# Tuning a nanobody against a DUF3168 protein

The target is a DUF3168 domain-containing protein from Lachnospiraceae, possibly a single domain of the full protein. The binding site spans two helical stretches and the loops beside them.

Target sequence: MEPQQMLFTYLLTALRGKGYSVYDGALPLEDTPYPFIYLGDSQTVDENRKQVVQGMVYQTIHIWHNKESQRGTVSTIVLDVKMVCRELERQSGWIFSECSSQILPDNTTNKPLMHAVIEAGFKF

Starting nanobody (VHH): EVQLVESGGGLVQAGGSLRLSCVASGIIVSEHMMAWYRQPPGNERDWVATIFLDITFYADSVKGRFTVSRDNAKNTLYLQMNSLEPEDTATYYCWDYKNKIWGQGTLVTVSS

Computed backbone of the complex, before any changes:
């Protein structure tokens, strides 16, 4: 069983099913339409190494928009991501534990962006 | 009480096909993340395939040969196994992630 792979594939499929542009691995090209979702790092932490029966899996989810005035749109995407996570909880019995979420302007480049980060955690 | 009952196992020659069934009671299969596992003789249970919603996942060893599906009207999970190899010989179990319940298993033997 590969909890990281299952979580990653579920998020990719479910969010694309809602009509979002979802990427992983290399960041998308400069001309990529905004807004978009990027599936970042994932991590599994096992509590019982002799038997992988329980553990935590984490997936970092990034949301980017290129218009600061679109904070409301980013907030809606954040809510949809959380709803997708709750549906996984409902069907799998994995316990959804939202570790953090933030919406911040990102002015670290010549292109001011809105950036949301969600650290989605599941106990399996 | 949740119960999972597998069937459809048997003896088959290499290159053959079988379809396994897992009939569920006490749950609605389409509302649960469900999986197939297998236990080769003398070994631990290995993951084979998972399905929930319409999303499917496969172990590398079975990709392109096995297909997991379900029939909501019959509350049944299926595993279609094609191009069987002797290494596929195992007892096959269905698994309900939410309730953490195994079925009793069905034996598949693939002869060379």
């Amino acid at each position: 069983m590969e909890p990281q792979q299952m979580l990653f594939t579920y998020l990719l499929t479910a969010l694309r099913g809602k009509g979002y542009s979802v990427y992983d691995g290399a960041l998308p090209l400069e001309d990529t339409p905004y807004p978009f979702i990027y599936l970042g790092d994932s991590q599994t932490v096992d509590e019982n190494r002799k038997q992988v029966v329980q553990g935590m899996v984490y997936q970092t989810i990034h949301i980017w928009h290129n218009k600061e005035s679109q904070r409301g749109t980013v907030s809606t995407i954040v809510l949809d991501v959380k709803m997708v996570c709750r549906e996984l909880e409902r069907q799998s019995g994995w316990i959804f534990s939202e570790c953090s979420s933030q919406i911040l302007p990102d002015n670290t480049t010549n292109k001011p962006l809105m950036h949301a980060v969600i650290e989605a955690g599941f106990k399996f | 009480e949740v119960q999972l009952v597998e069937s459809g196992g048997g003896l088959v020659q290499a290159g053959g096909s079988l379809r396994l069934s897992c009939v569920a009671s006490g749950i609605i299969v389409s509302e649960h993340m469900m999986a197939w596992y297998r236990q080769p003789p003398g070994n631990e249970r290995d993951w084979v395939a998972t399905i929930f919603l319409d999303i499917t996942f496969y172990a590398d060893s079975v990709k392109g040969r096995f297909t997991v599906s379900r029939d909501n009207a019959k509350n049944t999970l299926y595993l279609q196994m094609n191009s069987l190899e002797p290494e596929d010989t195992a007892t096959y179990y269905c698994w309900d992630y939410k309730n953490k319940i195994w079925g009793q298993g069905t034996l598949v033997t693939v002869s060379s």

All structures and binding outcomes here are computed predictions, and none comes from an experiment. Residues are numbered sequentially along each chain, not by an antibody scheme. Each mutant is compared with the parent, meaning the best design so far.

At the start, the binder's CDR2 lies against target Met6, Thr9, Tyr10 and Thr13, and also reaches Leu88 and Gln91. Met33 in CDR1, with Tyr97 and Lys98 in CDR3, meets the target's stretch from Arg90 to Gly93.

## CDR3 and the target's backbone

Once Y97Q + K98N is introduced, the predicted interaction weakens sharply. In the parent, Tyr97 rests against target Ser92, while Lys98 hydrogen-bonds to the backbone of Arg90 and pairs its own backbone with that of Ser92. The mutant has no reliable pose, and either mutation could be responsible. The parent stays.

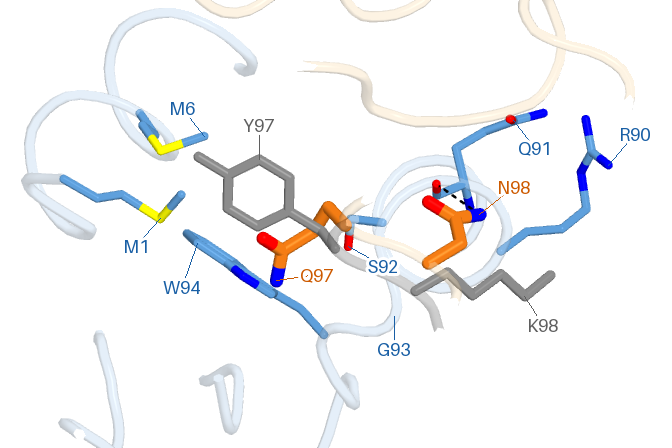
Y97Q + K98N near target Arg90, Gln91, Ser92 and Gly93, with old side chains in gray, new ones in orange and target residues in blue. Each close-up shows one of several predicted models, with close polar atoms joined by dashes; a bond that most other predictions lack is treated as absent in the text.

With T50V + K98H, the computed affinity falls steeply, and again the binder cannot be placed with confidence. Valine removes the hydroxyl of Thr50, which touches target Met6, and histidine replaces the long, flexible lysine with a short ring. Neither mutation is kept.

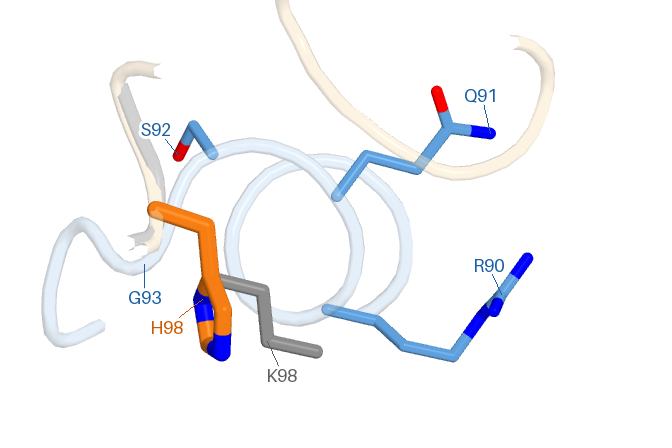
K98H, laid onto the parent's pose, beside target Arg90 to Gly93.

## The CDR2 face and its neighbors

When you put I55L into the binder, predicted affinity rises. Leucine touches target Tyr10 and Thr13 just as isoleucine does, so the contacts alone do not explain the gain, though its branching may fit the helix better. Elsewhere, Thr50 reaches target Met1, and Lys98 loosens against Ser92 and Gly93 while keeping its hydrogen bonds. This mutant becomes the parent.

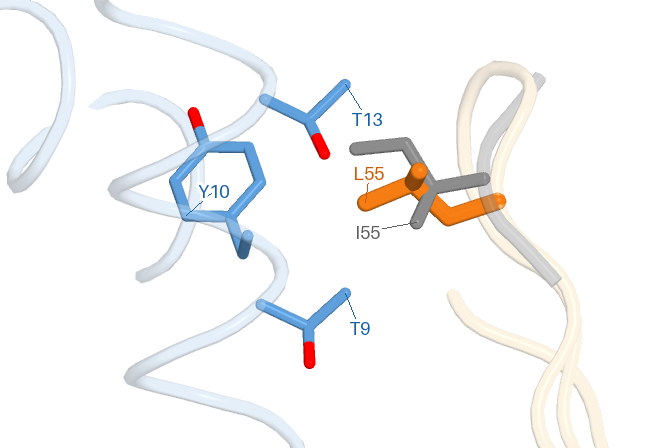
I55L beside target Thr9, Tyr10 and Thr13.

With F52Y, modelled binding weakens greatly, leaving no dependable pose. Phe52 sits among target Met6, Tyr10 and Leu88, a largely hydrophobic group. Tyrosine adds only a hydroxyl, which suggests there is no room or hydrogen-bond partner for it at the far end of the ring. The mutation is dropped.

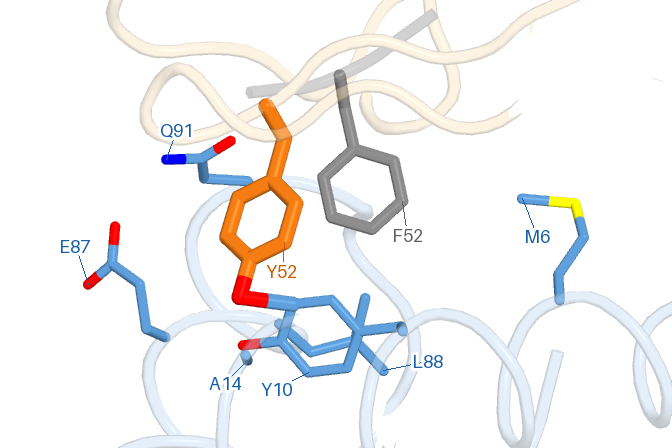
F52Y among target Met6, Tyr10, Leu88 and Gln91.

Once K98H is introduced alone, the predicted interaction weakens drastically and the pose becomes uncertain. This mutation is therefore enough to do the damage without T50V. Lysine's amine is a good donor for a backbone carbonyl such as that of target Arg90, and histidine probably lacks the reach and charge to replace it. Lys98 stays.

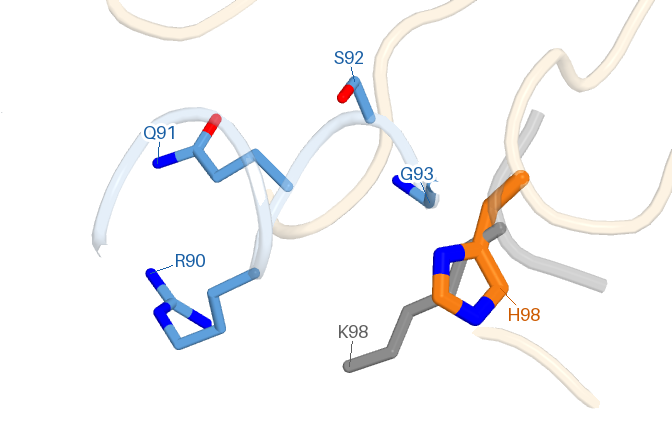
K98H next to target Arg90, Gln91, Ser92 and Gly93.

With M33L + Y97R, the expected affinity falls a long way, and no clear binding mode emerges. Met33 lies against target Met6 and Ser92 and forms a backbone hydrogen bond with Gln91, while Tyr97 touches Met1 and Ser92. Branched leucine may fit worse than flexible methionine, or arginine's charge may be unwelcome. The pair is discarded without separating the two.

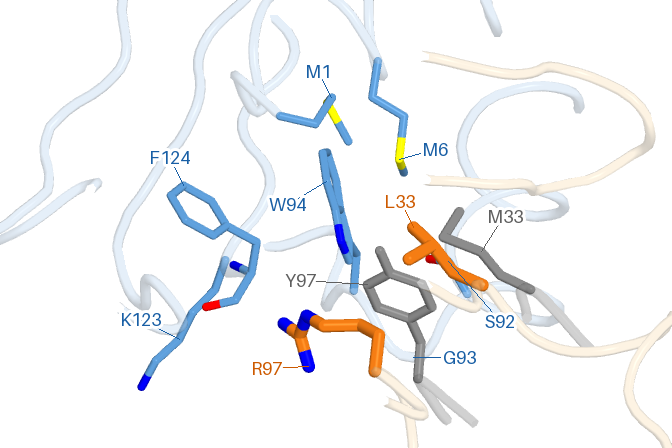
M33L + Y97R near target Met1, Met6, Ser92 and Trp94.

When you put F57M into the binder, predicted affinity falls. Phe57 covers target Met6 and Thr9, whereas methionine keeps Thr9 and trades Met6 for Met1. Binder Tyr97 picks up Met6, but it and Thr50 lose Met1, and Leu53 loses Tyr10. The flexible side chain seems to shift the interface unfavorably, so Phe57 stays.

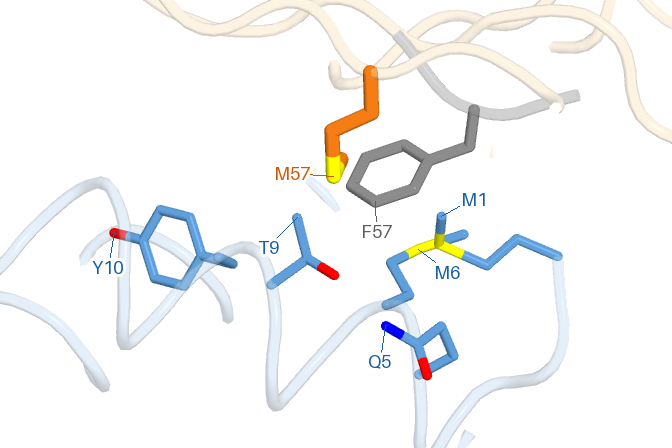
F57M beside target Met1, Met6, Thr9 and Tyr10.

With H32N + L53H, computed binding weakens. Position 32 only grazes target Gln91 in either form. His53 gains a hydrogen bond to Gln91 but gives up leucine's contact with Tyr10, and Thr50 loses Met1. The new bond evidently does not offset the cost of the two mutations, and the parent is unchanged.

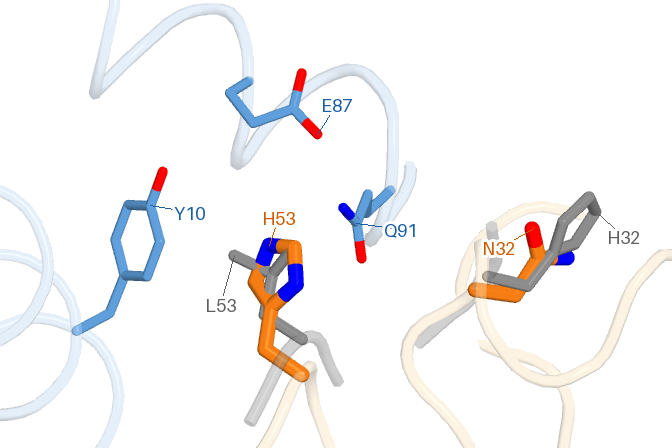
H32N + L53H near target Tyr10, Glu87 and Gln91.

Once F52T + L53R is introduced, the predicted interaction strengthens. The small Thr52 keeps target Tyr10 but gives up Met6 and Leu88. Binder Met33 now reaches Leu88 and Gln91, perhaps using the vacated space, and Leu55 reaches Ala14, while Thr50 and Tyr97 lose Met1. Arg53 forms a salt bridge with target Glu87 and a backbone hydrogen bond to Gln91, although it sits near the like-charged Arg90. The gain belongs to the pair, which is carried forward.

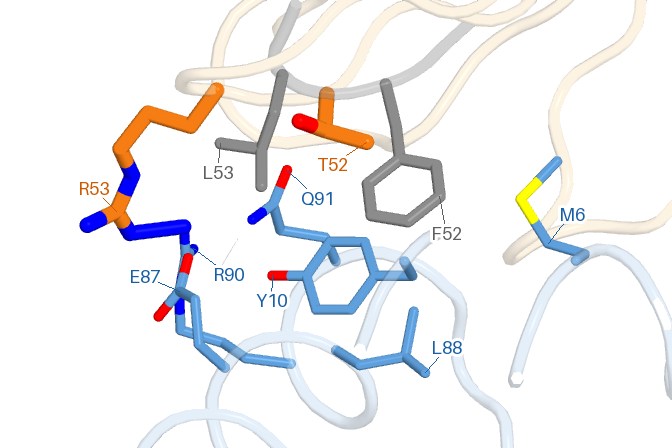
F52T + L53R among target Met6, Tyr10, Glu87, Leu88, Arg90 and Gln91.

## Around target Gln91 and Ser92

With R53S + Y97N, the predicted affinity stays about where it was. Ser53 loses the salt bridge to target Glu87, but it escapes Arg90, keeps the backbone bond to Gln91 and adds another hydrogen bond there. Asn97 replaces tyrosine's contact with a hydrogen bond to the Ser92 backbone, and Met33 loses Leu88. These exchanges appear to balance, and the parent is retained.

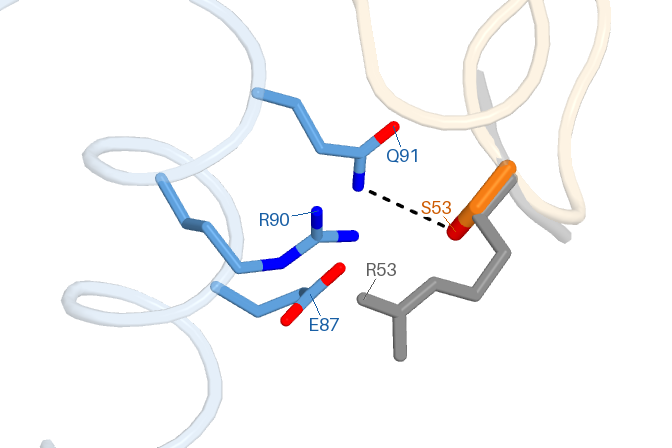
R53S beside target Glu87, Arg90 and Gln91.

When you put M33N + L55V into the binder, modelled affinity drops heavily and no convincing pose remains. Met33 now nestles among target Met6, Leu88, Gln91 and Ser92, where a short, polar asparagine would probably fit poorly. Valine also shortens the side chain that covers Tyr10, Thr13 and Ala14. Either loss could matter, and both mutations are set aside.

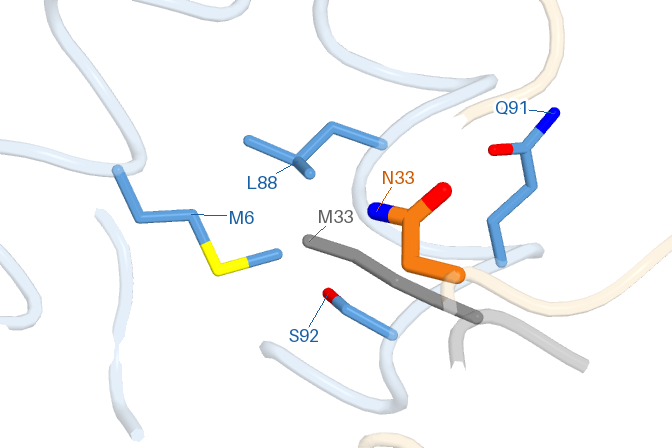
M33N among target Met6, Leu88, Gln91 and Ser92.

With K98D, predicted binding weakens severely, with no trustworthy pose. Aspartate is short and negative, and its side chain cannot donate a hydrogen bond to the backbone of target Arg90. Together with the asparagine and histidine mutants, this points to a need for a long, positive donor. The parent keeps Lys98.

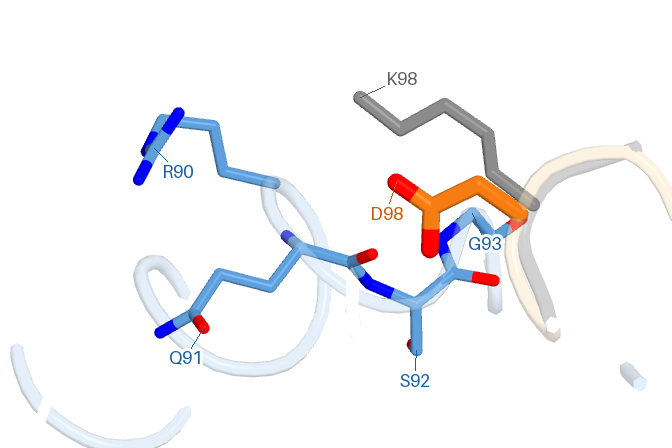
K98D, laid onto the parent's pose, beside target Arg90 to Gly93.

Once Y97E is introduced, the computed interaction persists essentially unaltered. Glutamate keeps the contact with target Ser92 and adds a hydrogen bond to Trp94, whose benefit may be offset by the cost of stripping water from a charge. The aromatic ring appears dispensable, but with no gain Tyr97 stays.

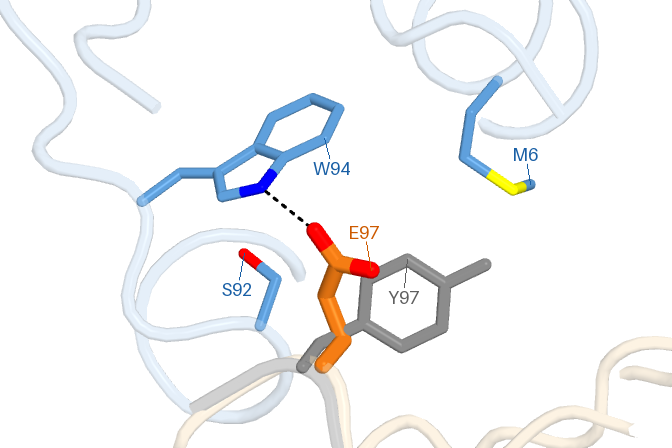
Y97E near target Met6, Ser92 and Trp94.

With M33D + R53H, the expected affinity plunges and the binder finds no settled position. Aspartate would put a charge beside target Met6 and Leu88, and histidine removes the arginine that pairs with Glu87. Since the Ser53 mutant manages without that salt bridge, M33D is the likelier cause, though it is not tested alone. The pair is rejected.

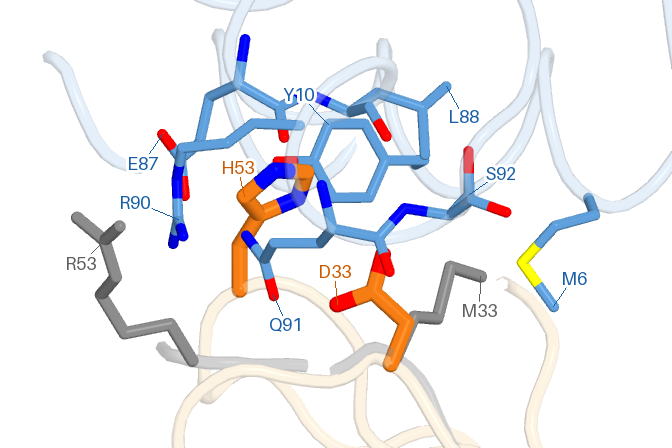
M33D + R53H, laid onto the parent's pose, near target Met6, Glu87, Leu88 and Gln91.

When you put R53Y into the binder, predicted affinity roughly holds. Tyrosine loses both the attraction to target Glu87 and the repulsion from Arg90, while the backbone bond to Gln91 survives. The two charge effects may largely cancel, a reminder that a salt bridge must be judged with its surroundings. Arg53 remains in the parent.

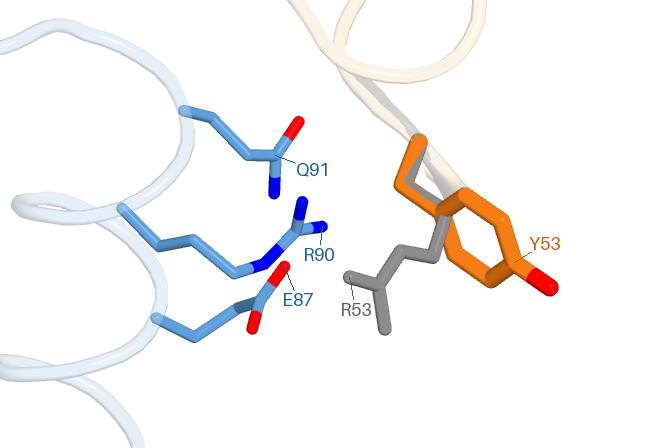
R53Y beside target Glu87, Arg90 and Gln91.

## Position 57 and the target's first helix

With E31Y + F57K, modelled binding weakens dramatically and the pose is unresolved. Glu31 only brushes target Arg90 and Gln91, while Phe57 in this parent covers Thr9, Tyr10 and Thr13. Lysine may be a poor match for that uncharged surface, but losing the negative charge near Arg90 could also hurt. Neither mutation is carried forward.

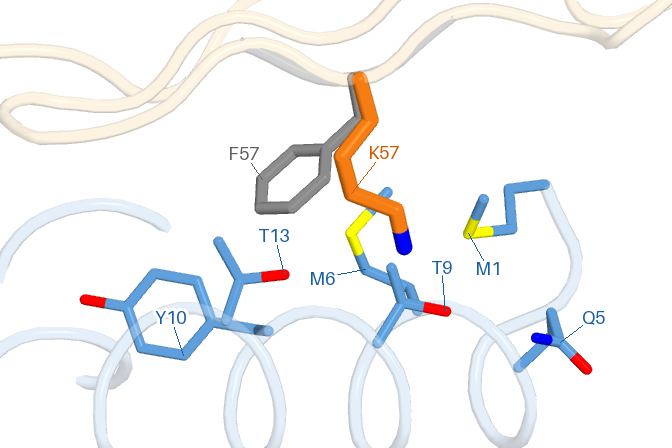
F57K, laid onto the parent's pose, near target Met6, Thr9, Tyr10 and Thr13.

Once R53A + F57L is introduced, the predicted interaction is little changed. Even alanine keeps the backbone bond to target Gln91. Leu57 holds Thr9 and Thr13 but loses Tyr10, and framework Trp47 gains Met6. Neither large side chain seems essential, but the parent is not displaced.

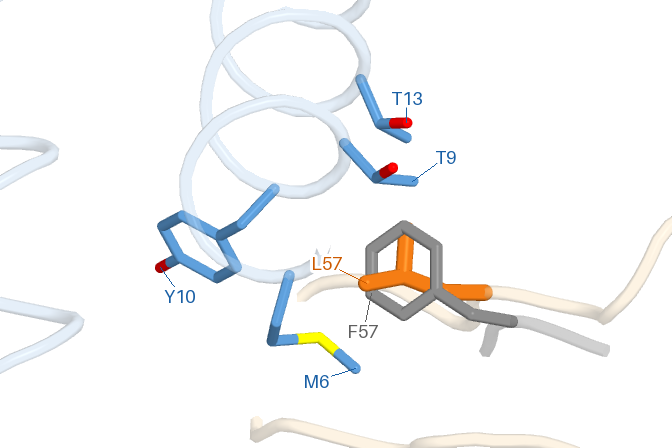
F57L beside target Met6, Thr9, Tyr10 and Thr13.

With D54E + F57V, the computed affinity rises. Asp54 has no lasting contact with the target, whereas the longer Glu54 lies against Tyr10 and hydrogen-bonds to Tyr10 and Gln91, despite the nearby negative Glu87. Val57 leaves Thr9, Tyr10 and Thr13 for Met1 and Met6. Binder Glu31 gains a salt bridge with Arg90, while Met33 loses Leu88 and Leu55 loses Ala14. Glutamate's reach is a plausible reason for the gain, but neither mutation is isolated. Both are kept.

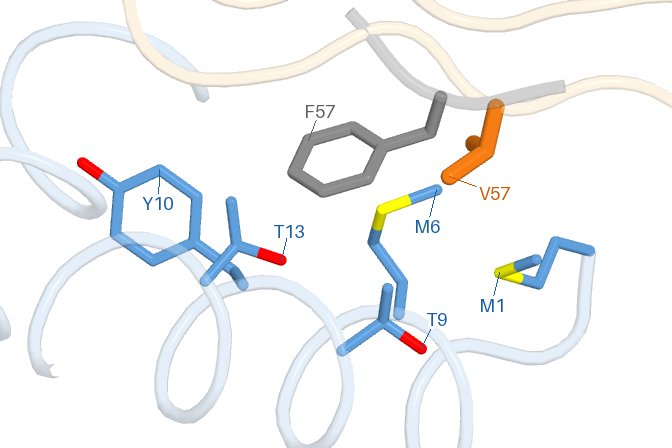
F57V beside target Met1, Met6, Thr9, Tyr10 and Thr13.

## The assembled interface

The best design carries F52T + L53R + D54E + L55 in place of isoleucine (I55L) + F57V, all in CDR2. It has a confidently modelled interface and is predicted to bind far better than the starting nanobody.

Final sequence: EVQLVESGGGLVQAGGSLRLSCVASGIIVSEHMMAWYRQPPGNERDWVATITRELTVYADSVKGRFTVSRDNAKNTLYLQMNSLEPEDTATYYCWDYKNKIWGQGTLVTVSS

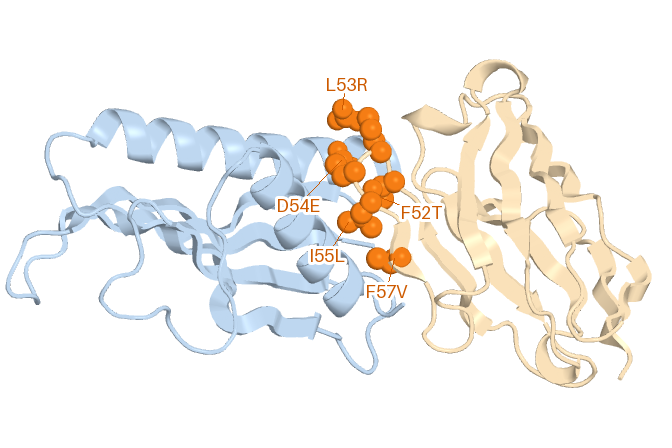
The whole final complex, with the target in pale blue, the binder in pale orange and the side chains that differ from the start as orange spheres.

## What the target wants from a binder

The predictions favor a binder that grips the target's backbone from Arg90 to Ser92 and covers the helix face from Met6 to Thr13. Lysine at binder position 98 is the clearest requirement, and histidine and aspartate should be avoided there. Met33, against target Met6, Gln91 and Ser92, also looks worth keeping, although its replacements are only tested in pairs.

Along the helix, the predictions favor leucine at binder position 55. Position 52 takes phenylalanine or, alongside Arg53, threonine, but not tyrosine. Position 57 accepts phenylalanine, and leucine or valine in the combinations tried, while methionine is unfavorable and lysine is suspect. Glu54, introduced with Val57, links target Tyr10 and Gln91, and binder Glu31 supplies a partner for Arg90.

Positions 53 and 97 are more forgiving. Once Thr52 is present, position 53 keeps its backbone bond to target Gln91 with arginine, serine, tyrosine or alanine, though both mutants with histidine there fare worse. Position 97 tolerates tyrosine, glutamate and, alongside Ser53, asparagine. At these two positions, an extra hydrogen bond or salt bridge is not in itself enough to improve predicted binding.